# Substitutions in a minibinder against universal stress protein

The target is a universal stress protein from Pseudomonadota.

Target sequence: MKKILIALDGSDHSMRAVKMGCEIAQKFDAKVFLLRVLREPDLPKSLRQFAESEHIKGGPEAVLHRAAQYVLSQAEEIANDKGVKEVESEVLVGPPARTISKYSKNHHIDLIVMGRRGLSASSLKMSDIGDLLMGGVSRRVSNLAECGCLTVA

Starting binder sequence: MDPFQVEAPDGEELLREDGRPIPILDVPRGRPAFIFERSGTILIVSPEQRSQLLSFEQFEALRRAGPDALEEYLAERDDSEEGWAEYRARRR

Here is the predicted structure of the unmutated complex.
Amino acid sequence: MKKILIALDGSDHSMRAVKMGCEIAQKFDAKVFLLRVLREPDLPKSLRQFAESEHIKGGPEAVLHRAAQYVLSQAEEIANDKGVKEVESEVLVGPPARTISKYSKNHHIDLIVMGRRGLSASSLKMSDIGDLLMGGVSRRVSNLAECGCLTVA
Amino acid sequence: MDPFQVEAPDGEELLREDGRPIPILDVPRGRPAFIFERSGTILIVSPEQRSQLLSFEQFEALRRAGPDALEEYLAERDDSEEGWAEYRARRR
Repeated sequence: MKKILIALDGSDHSMRAVKMGCEIAQKFDAKVFLLRVLREPDLPKSLRQFAESEHIKGGPEAVLHRAAQYVLSQAEEIANDKGVKEVESEVLVGPPARTISKYSKNHHIDLIVMGRRGLSASSLKMSDIGDLLMGGVSRRVSNLAECGCLTVA
Repeated sequence: MDPFQVEAPDGEELLREDGRPIPILDVPRGRPAFIFERSGTILIVSPEQRSQLLSFEQFEALRRAGPDALEEYLAERDDSEEGWAEYRARRR
């Protein structure tokens, strides 16, 4: 086991996945790949208007990208604290499950680590529906990936 | 002034069109807060790619209320059209 991919969105579940994935990587002396995939829906109209009125260079896309980089920098700190020697990170835009699976194939990832739920359970109080919706990415990745997948609760 | 003078974390700085950097703070639970001094606005982008706006007054009141108050406020709010409507009303 030489290459471990950790896909994250900054949620509590995903940050616990970073911690566990980095512990595994340290024990196997594996390289860690940290991936944040931004969905490509229409950007919130309000964020576009805000970016325009505040004169943000690069518009609302730059705001979202910078926030994604911030989440990755937090994950990189965890990797360093856990003693991982080789880390790289990337922000990509696209359908999450497909993008994660393609990245995994292109980088010859041996293990994918993800949060069991990304966005849902504690804040929505509709855990039945939230479990179905928010768990969909990790389930689709486990179906599409050619390597092992670990989900962290 | 000191709360708004933090080094940017690793990565490219977010800039205004005039090249000035937009300050970023870490709020509870690792959320980035972008600070817009002239409009007195703080923008927080959630992991769900939703945006939350606070005035400086709201932000400081929540900070004075304790370390949990701001986090509870942010956790209970969605990307609220109400907050954005308030921002737009202030800019008219």

All structures and binding effects described here are computed predictions, not measurements.

## Step 1: R38E

R38E leaves the binder's predicted hold on the target tighter than that of the starting design. Neither Arg38 nor Glu38, in a binder loop, makes a lasting contact with the target. Elsewhere, binder Tyr87 exchanges its hydrogen bond to target Ser53 for packing against that residue.

Reversing the charge may improve longer-range electrostatics, but the contacts do not explain the gain. This variant becomes the parent, the best design so far and the basis for the next substitution.

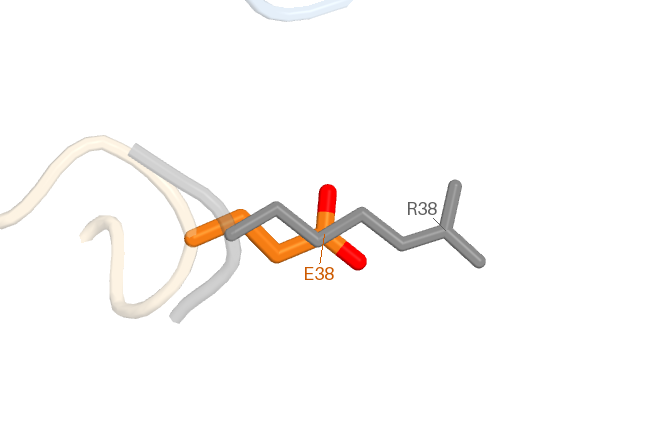
Close-up of R38E, with the old side chain gray and the new one orange; target residues, otherwise blue, are too distant to be drawn. Only one of the repeated predictions is pictured each time, with dashes for its possible hydrogen bonds; some don't hold up in repeat predictions, and the text doesn't count them.

## Step 2: P32L

Honestly, the P32L mutant looks like a wash in the prediction. Pro32, in the binder's second strand, rests against Ala67 and Tyr70 of a target helix. Leucine keeps Tyr70 and touches Arg66 instead of Ala67, while binder Ile24 loses contact with Tyr70. One nonpolar arrangement seems to replace another of similar worth, and the parent keeps Pro32.

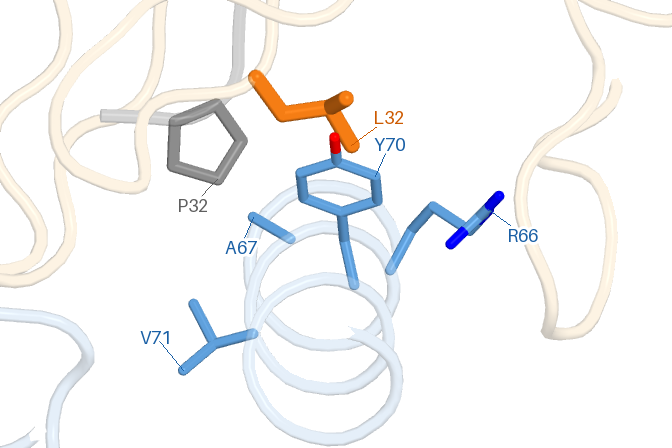
P32L with target residues Arg66, Ala67, Tyr70 and Val71.

## Step 3: R31L and W84S

Computationally, the binder carrying R31L and W84S binds far less favorably than the parent. Position 31, in the second strand, has no persistent target contact before or after. Trp84, in the binder's third helix, lies against target Ser46, Gln49 and Phe50, and the small serine keeps none of these contacts. Binder Tyr87 also loses its packing with target Phe50 and Ser53 and its hydrogen bond to Glu54.

Removing the broad indole ring probably loosens this helix from the target, although the paired change cannot exclude a cost from R31L. Neither substitution is kept.

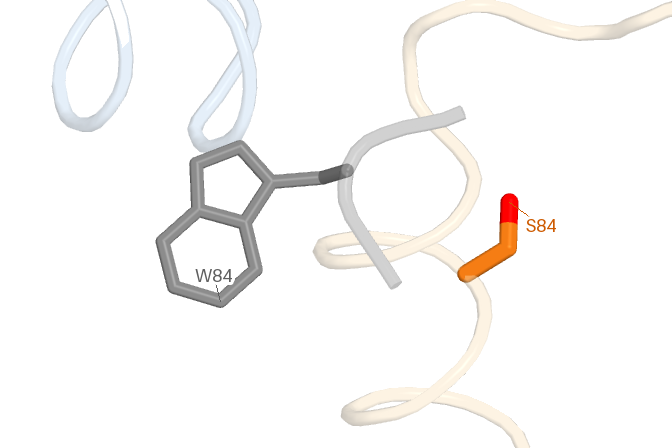
W84S, with the old binder laid onto the new pose and no target residue near enough to draw.

## Step 4: V45Y

V45Y appears detrimental to predicted binding. Val45, in the binder's third strand, sits against target Ala67. Tyrosine meets target Leu64 instead, and binder Gln49 stops packing against target Leu38. A compact side chain seems to suit this close approach to the target helix, where a large ring may displace neighboring contacts. Val45 stays.

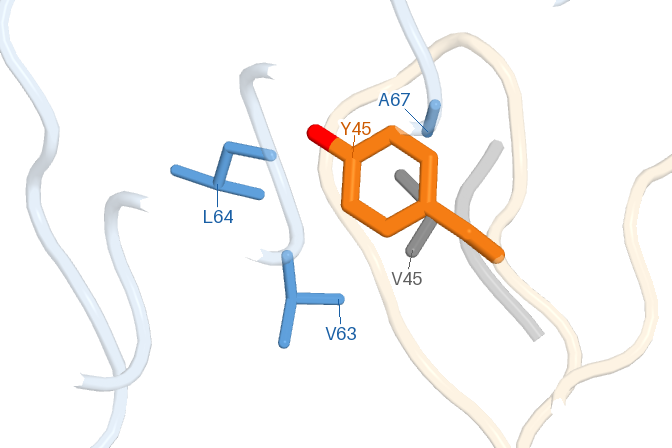
V45Y with target residues Val63, Leu64 and Ala67.

## Step 5: L15F

For the L15F variant, we'd expect binding on par with the parent's. Leu15, in a binder loop, touches target Lys57 and shares a backbone-to-backbone hydrogen bond with it. Phenylalanine preserves both interactions, and a salt bridge appears elsewhere between binder Glu48 and target Arg117, without evident benefit.

Either residue can supply the same main-chain bond, which may explain the tolerance. The parent retains Leu15.

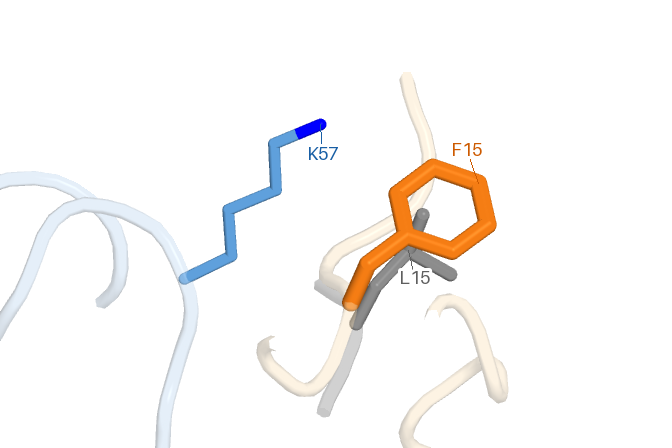
L15F beside target Lys57.

## Step 6: R16Y and P32Y

Together, R16Y and P32Y leave the modelled hold on the target looser than the parent's. Binder loop residue Arg16 forms a salt bridge with target Glu54 and a hydrogen bond to its backbone. Tyr16 loses both and only grazes the target from Glu54 to Lys57. In the second strand, Tyr32 gives up target Ala67, keeps Tyr70, and adds packing with Val71 and a hydrogen bond to Gln74.

Losing the charge pair plausibly outweighs whatever Tyr32 offers, but neither substitution is tested alone. Both are set aside.

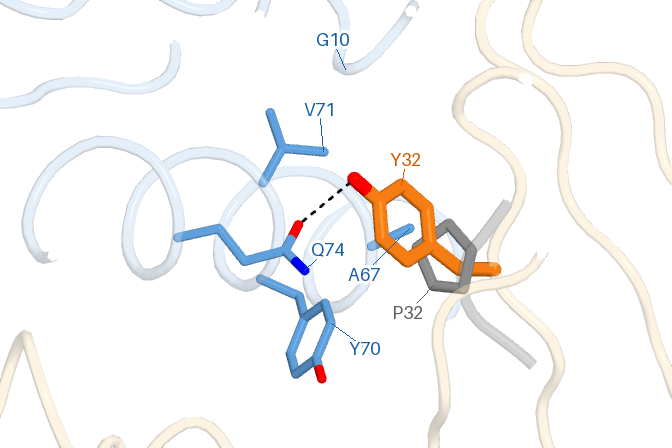
P32Y with target residues Gly10, Ala67, Tyr70, Val71 and Gln74.

## Step 7: E12D

The E12D mutant looks, frankly, no different from the parent in predicted binding. Binder loop residue Glu12 uses its backbone to hydrogen-bond with target Arg66. Aspartate keeps that bond and adds a contact with target Gln69. With the charge and the backbone interaction both conserved, shortening the side chain seems to matter little. Glu12 remains.

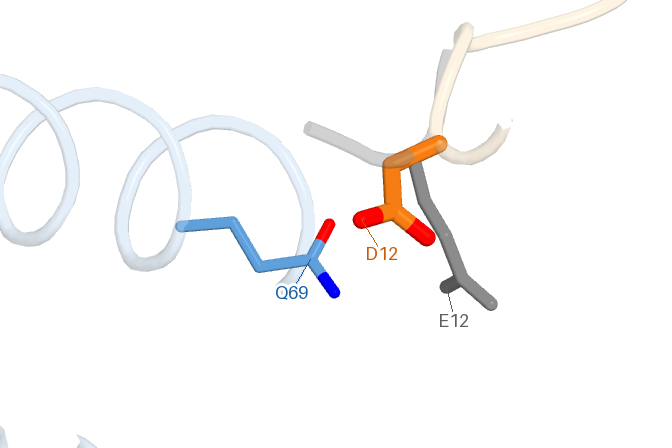
E12D beside target Gln69.

## Step 8: L43Y

In the calculations, the binder carrying L43Y binds much less favorably than the parent. Leu43, in the third strand, nestles against target Leu47 and Phe50. Tyrosine keeps Leu47 but trades Phe50 for Val63. Packing is also lost between binder Gln49 and target Leu38, binder Ser51 and target Leu47, and binder Tyr87 and target Ser53.

Such scattered losses suggest that the longer, rigid side chain wedges the surfaces apart, and its hydroxyl may be poorly suited to this nonpolar patch. The parent keeps Leu43.

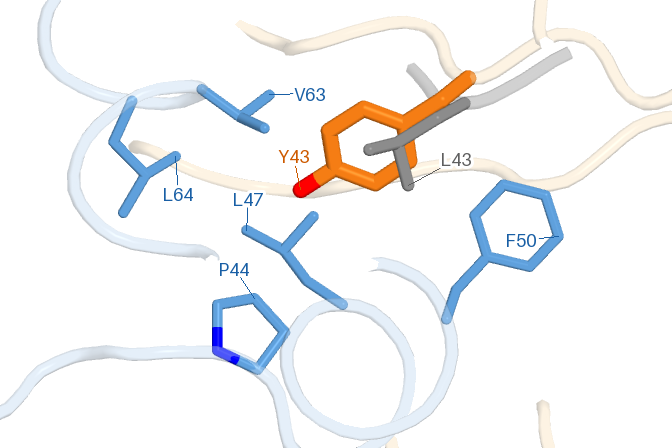
L43Y with target residues Pro44, Leu47, Phe50, Val63 and Leu64.

## Step 9: Y87H

Y87H appears inconsequential for computed binding. Tyr87, in the binder's third helix, contacts target Phe50, Ser53 and Glu54, with a hydrogen bond to Glu54. The smaller histidine retains only Phe50. Meanwhile, hydrogen bonds appear between the backbones of binder Gly30 and target Gly10, and between binder Trp84 and target Ser46.

These gains may offset the losses, or a ring against Phe50 may be most of what this position needs. Tyr87 stays in the parent.

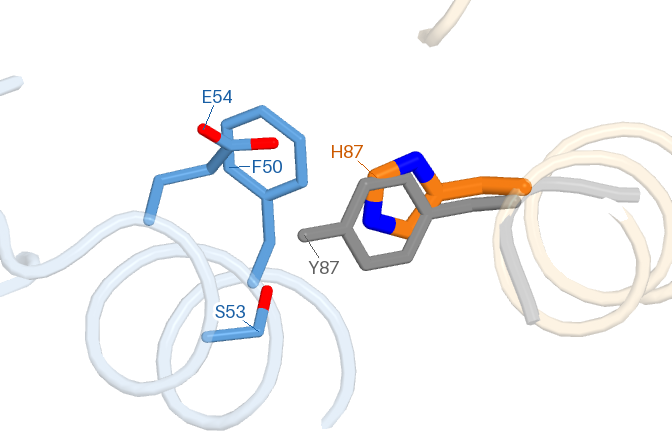
Y87H with target residues Phe50, Ser53 and Glu54.

## Step 10: R16E and F34T

For the variant with R16E and F34T, we'd expect binding to be far weaker than the parent's. In the parent, loop residue Arg16 pairs with target Glu54, while Phe34, in the second strand, covers target Val63, Arg66 and Ala67. The variant cannot be placed reliably on the target, so its contacts are unknown.

Glutamate could turn attraction to Glu54 into repulsion, and threonine offers much less nonpolar surface than phenylalanine. Either or both could be responsible, and neither is carried forward.

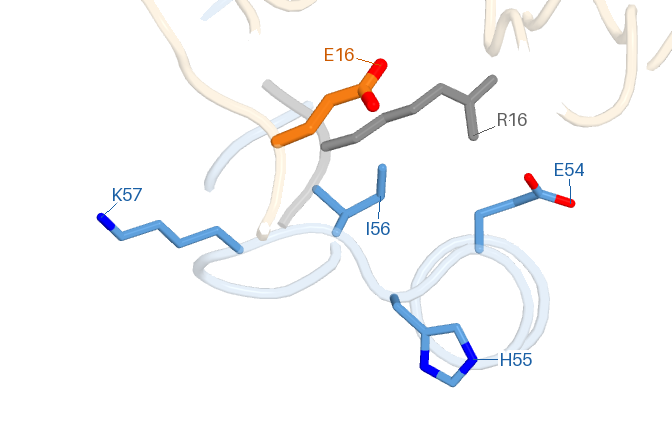
R16E with target residues Glu54, His55, Ile56 and Lys57.

## Step 11: Q49I

Q49I loosens the binder's predicted hold relative to the parent. Gln49, in the fourth strand, lies against target Leu38 and Arg39 and hydrogen-bonds to the Arg39 backbone. Isoleucine merely brushes target Arg36 and Pro44. Binder Ile24 also loses target Tyr70, and binder Ser51 loses target Leu47.

An exposed backbone group favors a polar partner, and isoleucine has neither glutamine's amide nor its reach, which likely accounts for the decline. Gln49 is retained.

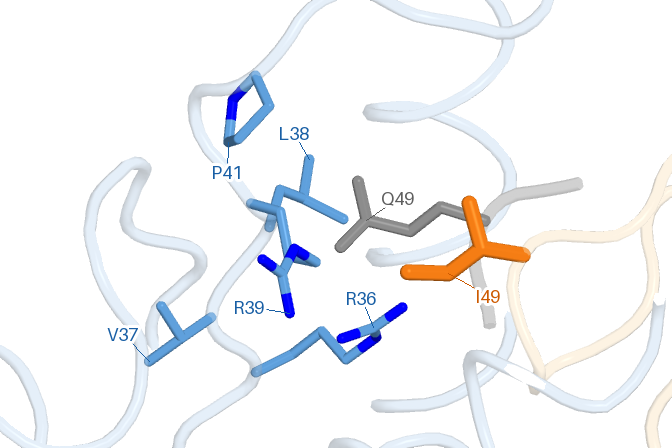
Q49I with target residues Arg36, Val37, Leu38, Arg39 and Pro41.

## Step 12: V6P

Honestly, the V6P mutant looks like an improvement in the model. Position 6 lies in a loop near the binder's amino terminus, and neither valine nor proline engages the target steadily, so the contacts offer no explanation. Proline restricts backbone motion and might help hold the loop in a useful shape, though that is conjecture. V6P joins R38E in the new parent.

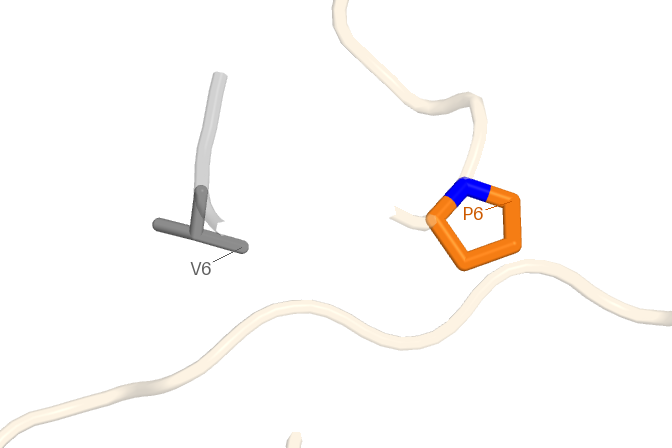
V6P, with the old binder laid onto the new pose and no target residue close enough to show.

## Step 13: Q49G

Computationally, the binder carrying Q49G binds unfavorably compared with the parent. Glycine gives up this fourth-strand position's packing with target Leu38 and Arg39 and its bond to the Arg39 backbone, leaving only a faint contact with target Leu64. Binder Asp26 switches its hydrogen bond from target Gln74 to Tyr70, and binder Pro32 loses target Val71.

Since both isoleucine and glycine fall short, glutamine's length and polar tip probably matter. Glycine may also make the strand less stable. The parent is unchanged.

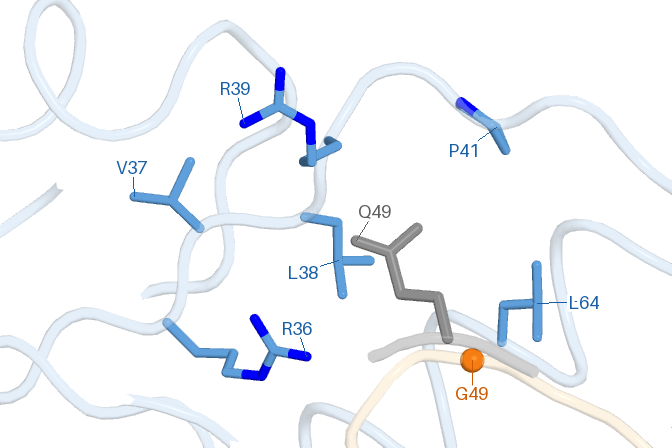
Q49G with target residues Arg36, Val37, Leu38, Arg39, Pro41 and Leu64.

## Step 14: D10P

With D10P, we'd expect binding to match the parent's. Asp10, in a binder loop, sits near target Glu76, which is also negatively charged. Proline removes that pairing but makes no stable target contact of its own. The repulsion may be weak to begin with, as is common when water screens surface charges. D10P is not adopted.

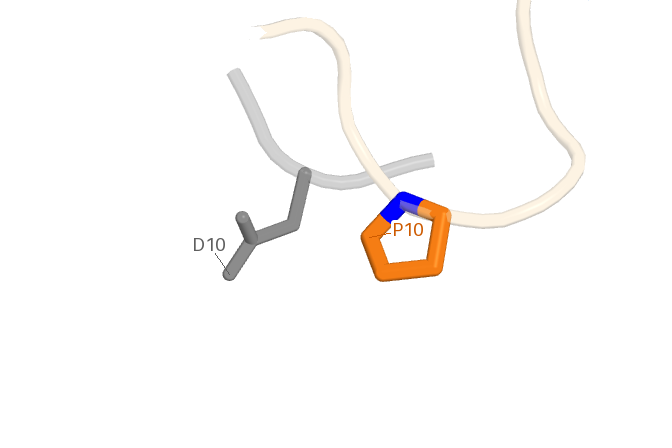
D10P, with the old binder laid onto the new pose and no target residue within drawing range.

## Step 15: S51V and L53Y

For the variant with S51V and L53Y, we'd expect stronger binding than the parent's. Both positions lie in the binder's fourth strand. Ser51 touches target Leu47, whereas Val51 reaches Pro44 as well. Leu53 contacts target Phe50, and Tyr53 keeps that contact, adds packing against Ser46, and hydrogen-bonds to Ser46 and the Leu47 backbone. Binder Trp84 shifts from target Leu47 to target Gln49.

Valine plausibly matches the nonpolar patch better, while tyrosine combines a ring for Phe50 with a hydroxyl for nearby polar groups. Their separate contributions are unknown, and both are kept.

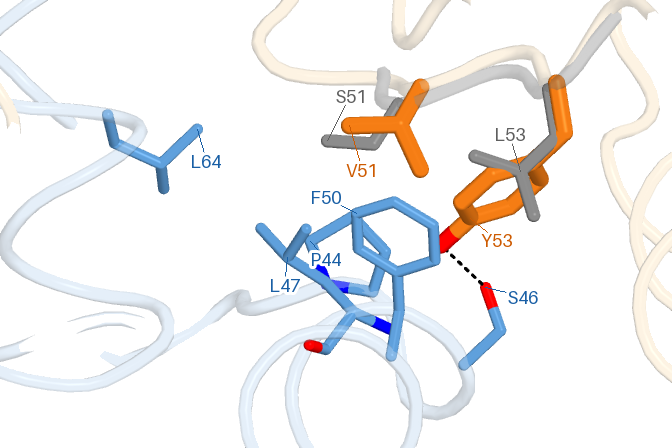
S51V and L53Y with target residues Pro44, Ser46, Leu47, Phe50 and Leu64.

## The resulting design

The best design overall carries V6P, R38E, S51V and L53Y. It is predicted to bind far better than the starting design, and its interface is modelled with confidence.

Final binder sequence: MDPFQPEAPDGEELLREDGRPIPILDVPRGRPAFIFEESGTILIVSPEQRVQYLSFEQFEALRRAGPDALEEYLAERDDSEEGWAEYRARRR

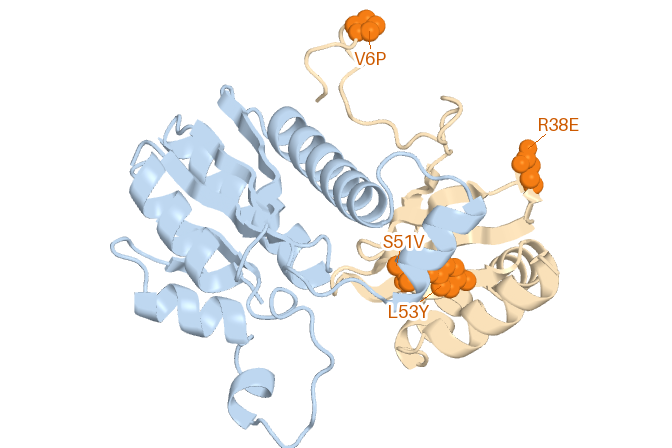
The whole final complex, with the target pale blue, the binder pale orange and side chains that differ from the start as orange spheres.

## What this target wants from a binder

The predictions favor closely fitted nonpolar cover over target Pro44, Leu47 and Phe50. Binder Leu43, Val51, Tyr53 and Trp84 supply much of it, with Tyr53 adding hydrogen bonds. Along the target helix from Val63 to Val71, the modelled interface uses binder Leu14, Pro32, Phe34 and a compact Val45.

The favored polar partners are a positive side chain at binder position 16 for target Glu54 and a long amide at position 49 for the target Arg39 backbone. Support for binder Arg16, Phe34, Val51, Tyr53 and Trp84 comes from paired substitutions, so their individual importance is inferred. Binder Pro6 and Glu38 are favored without steady target contact, while positions 10, 12, 15, 32 and 87 tolerate the single substitutions tried.

The predictions argue against tyrosine at binder positions 43 and 45, against removing the amide at 49 and, less directly, against losing the positive charge at 16 or the aromatic rings at 34 and 84.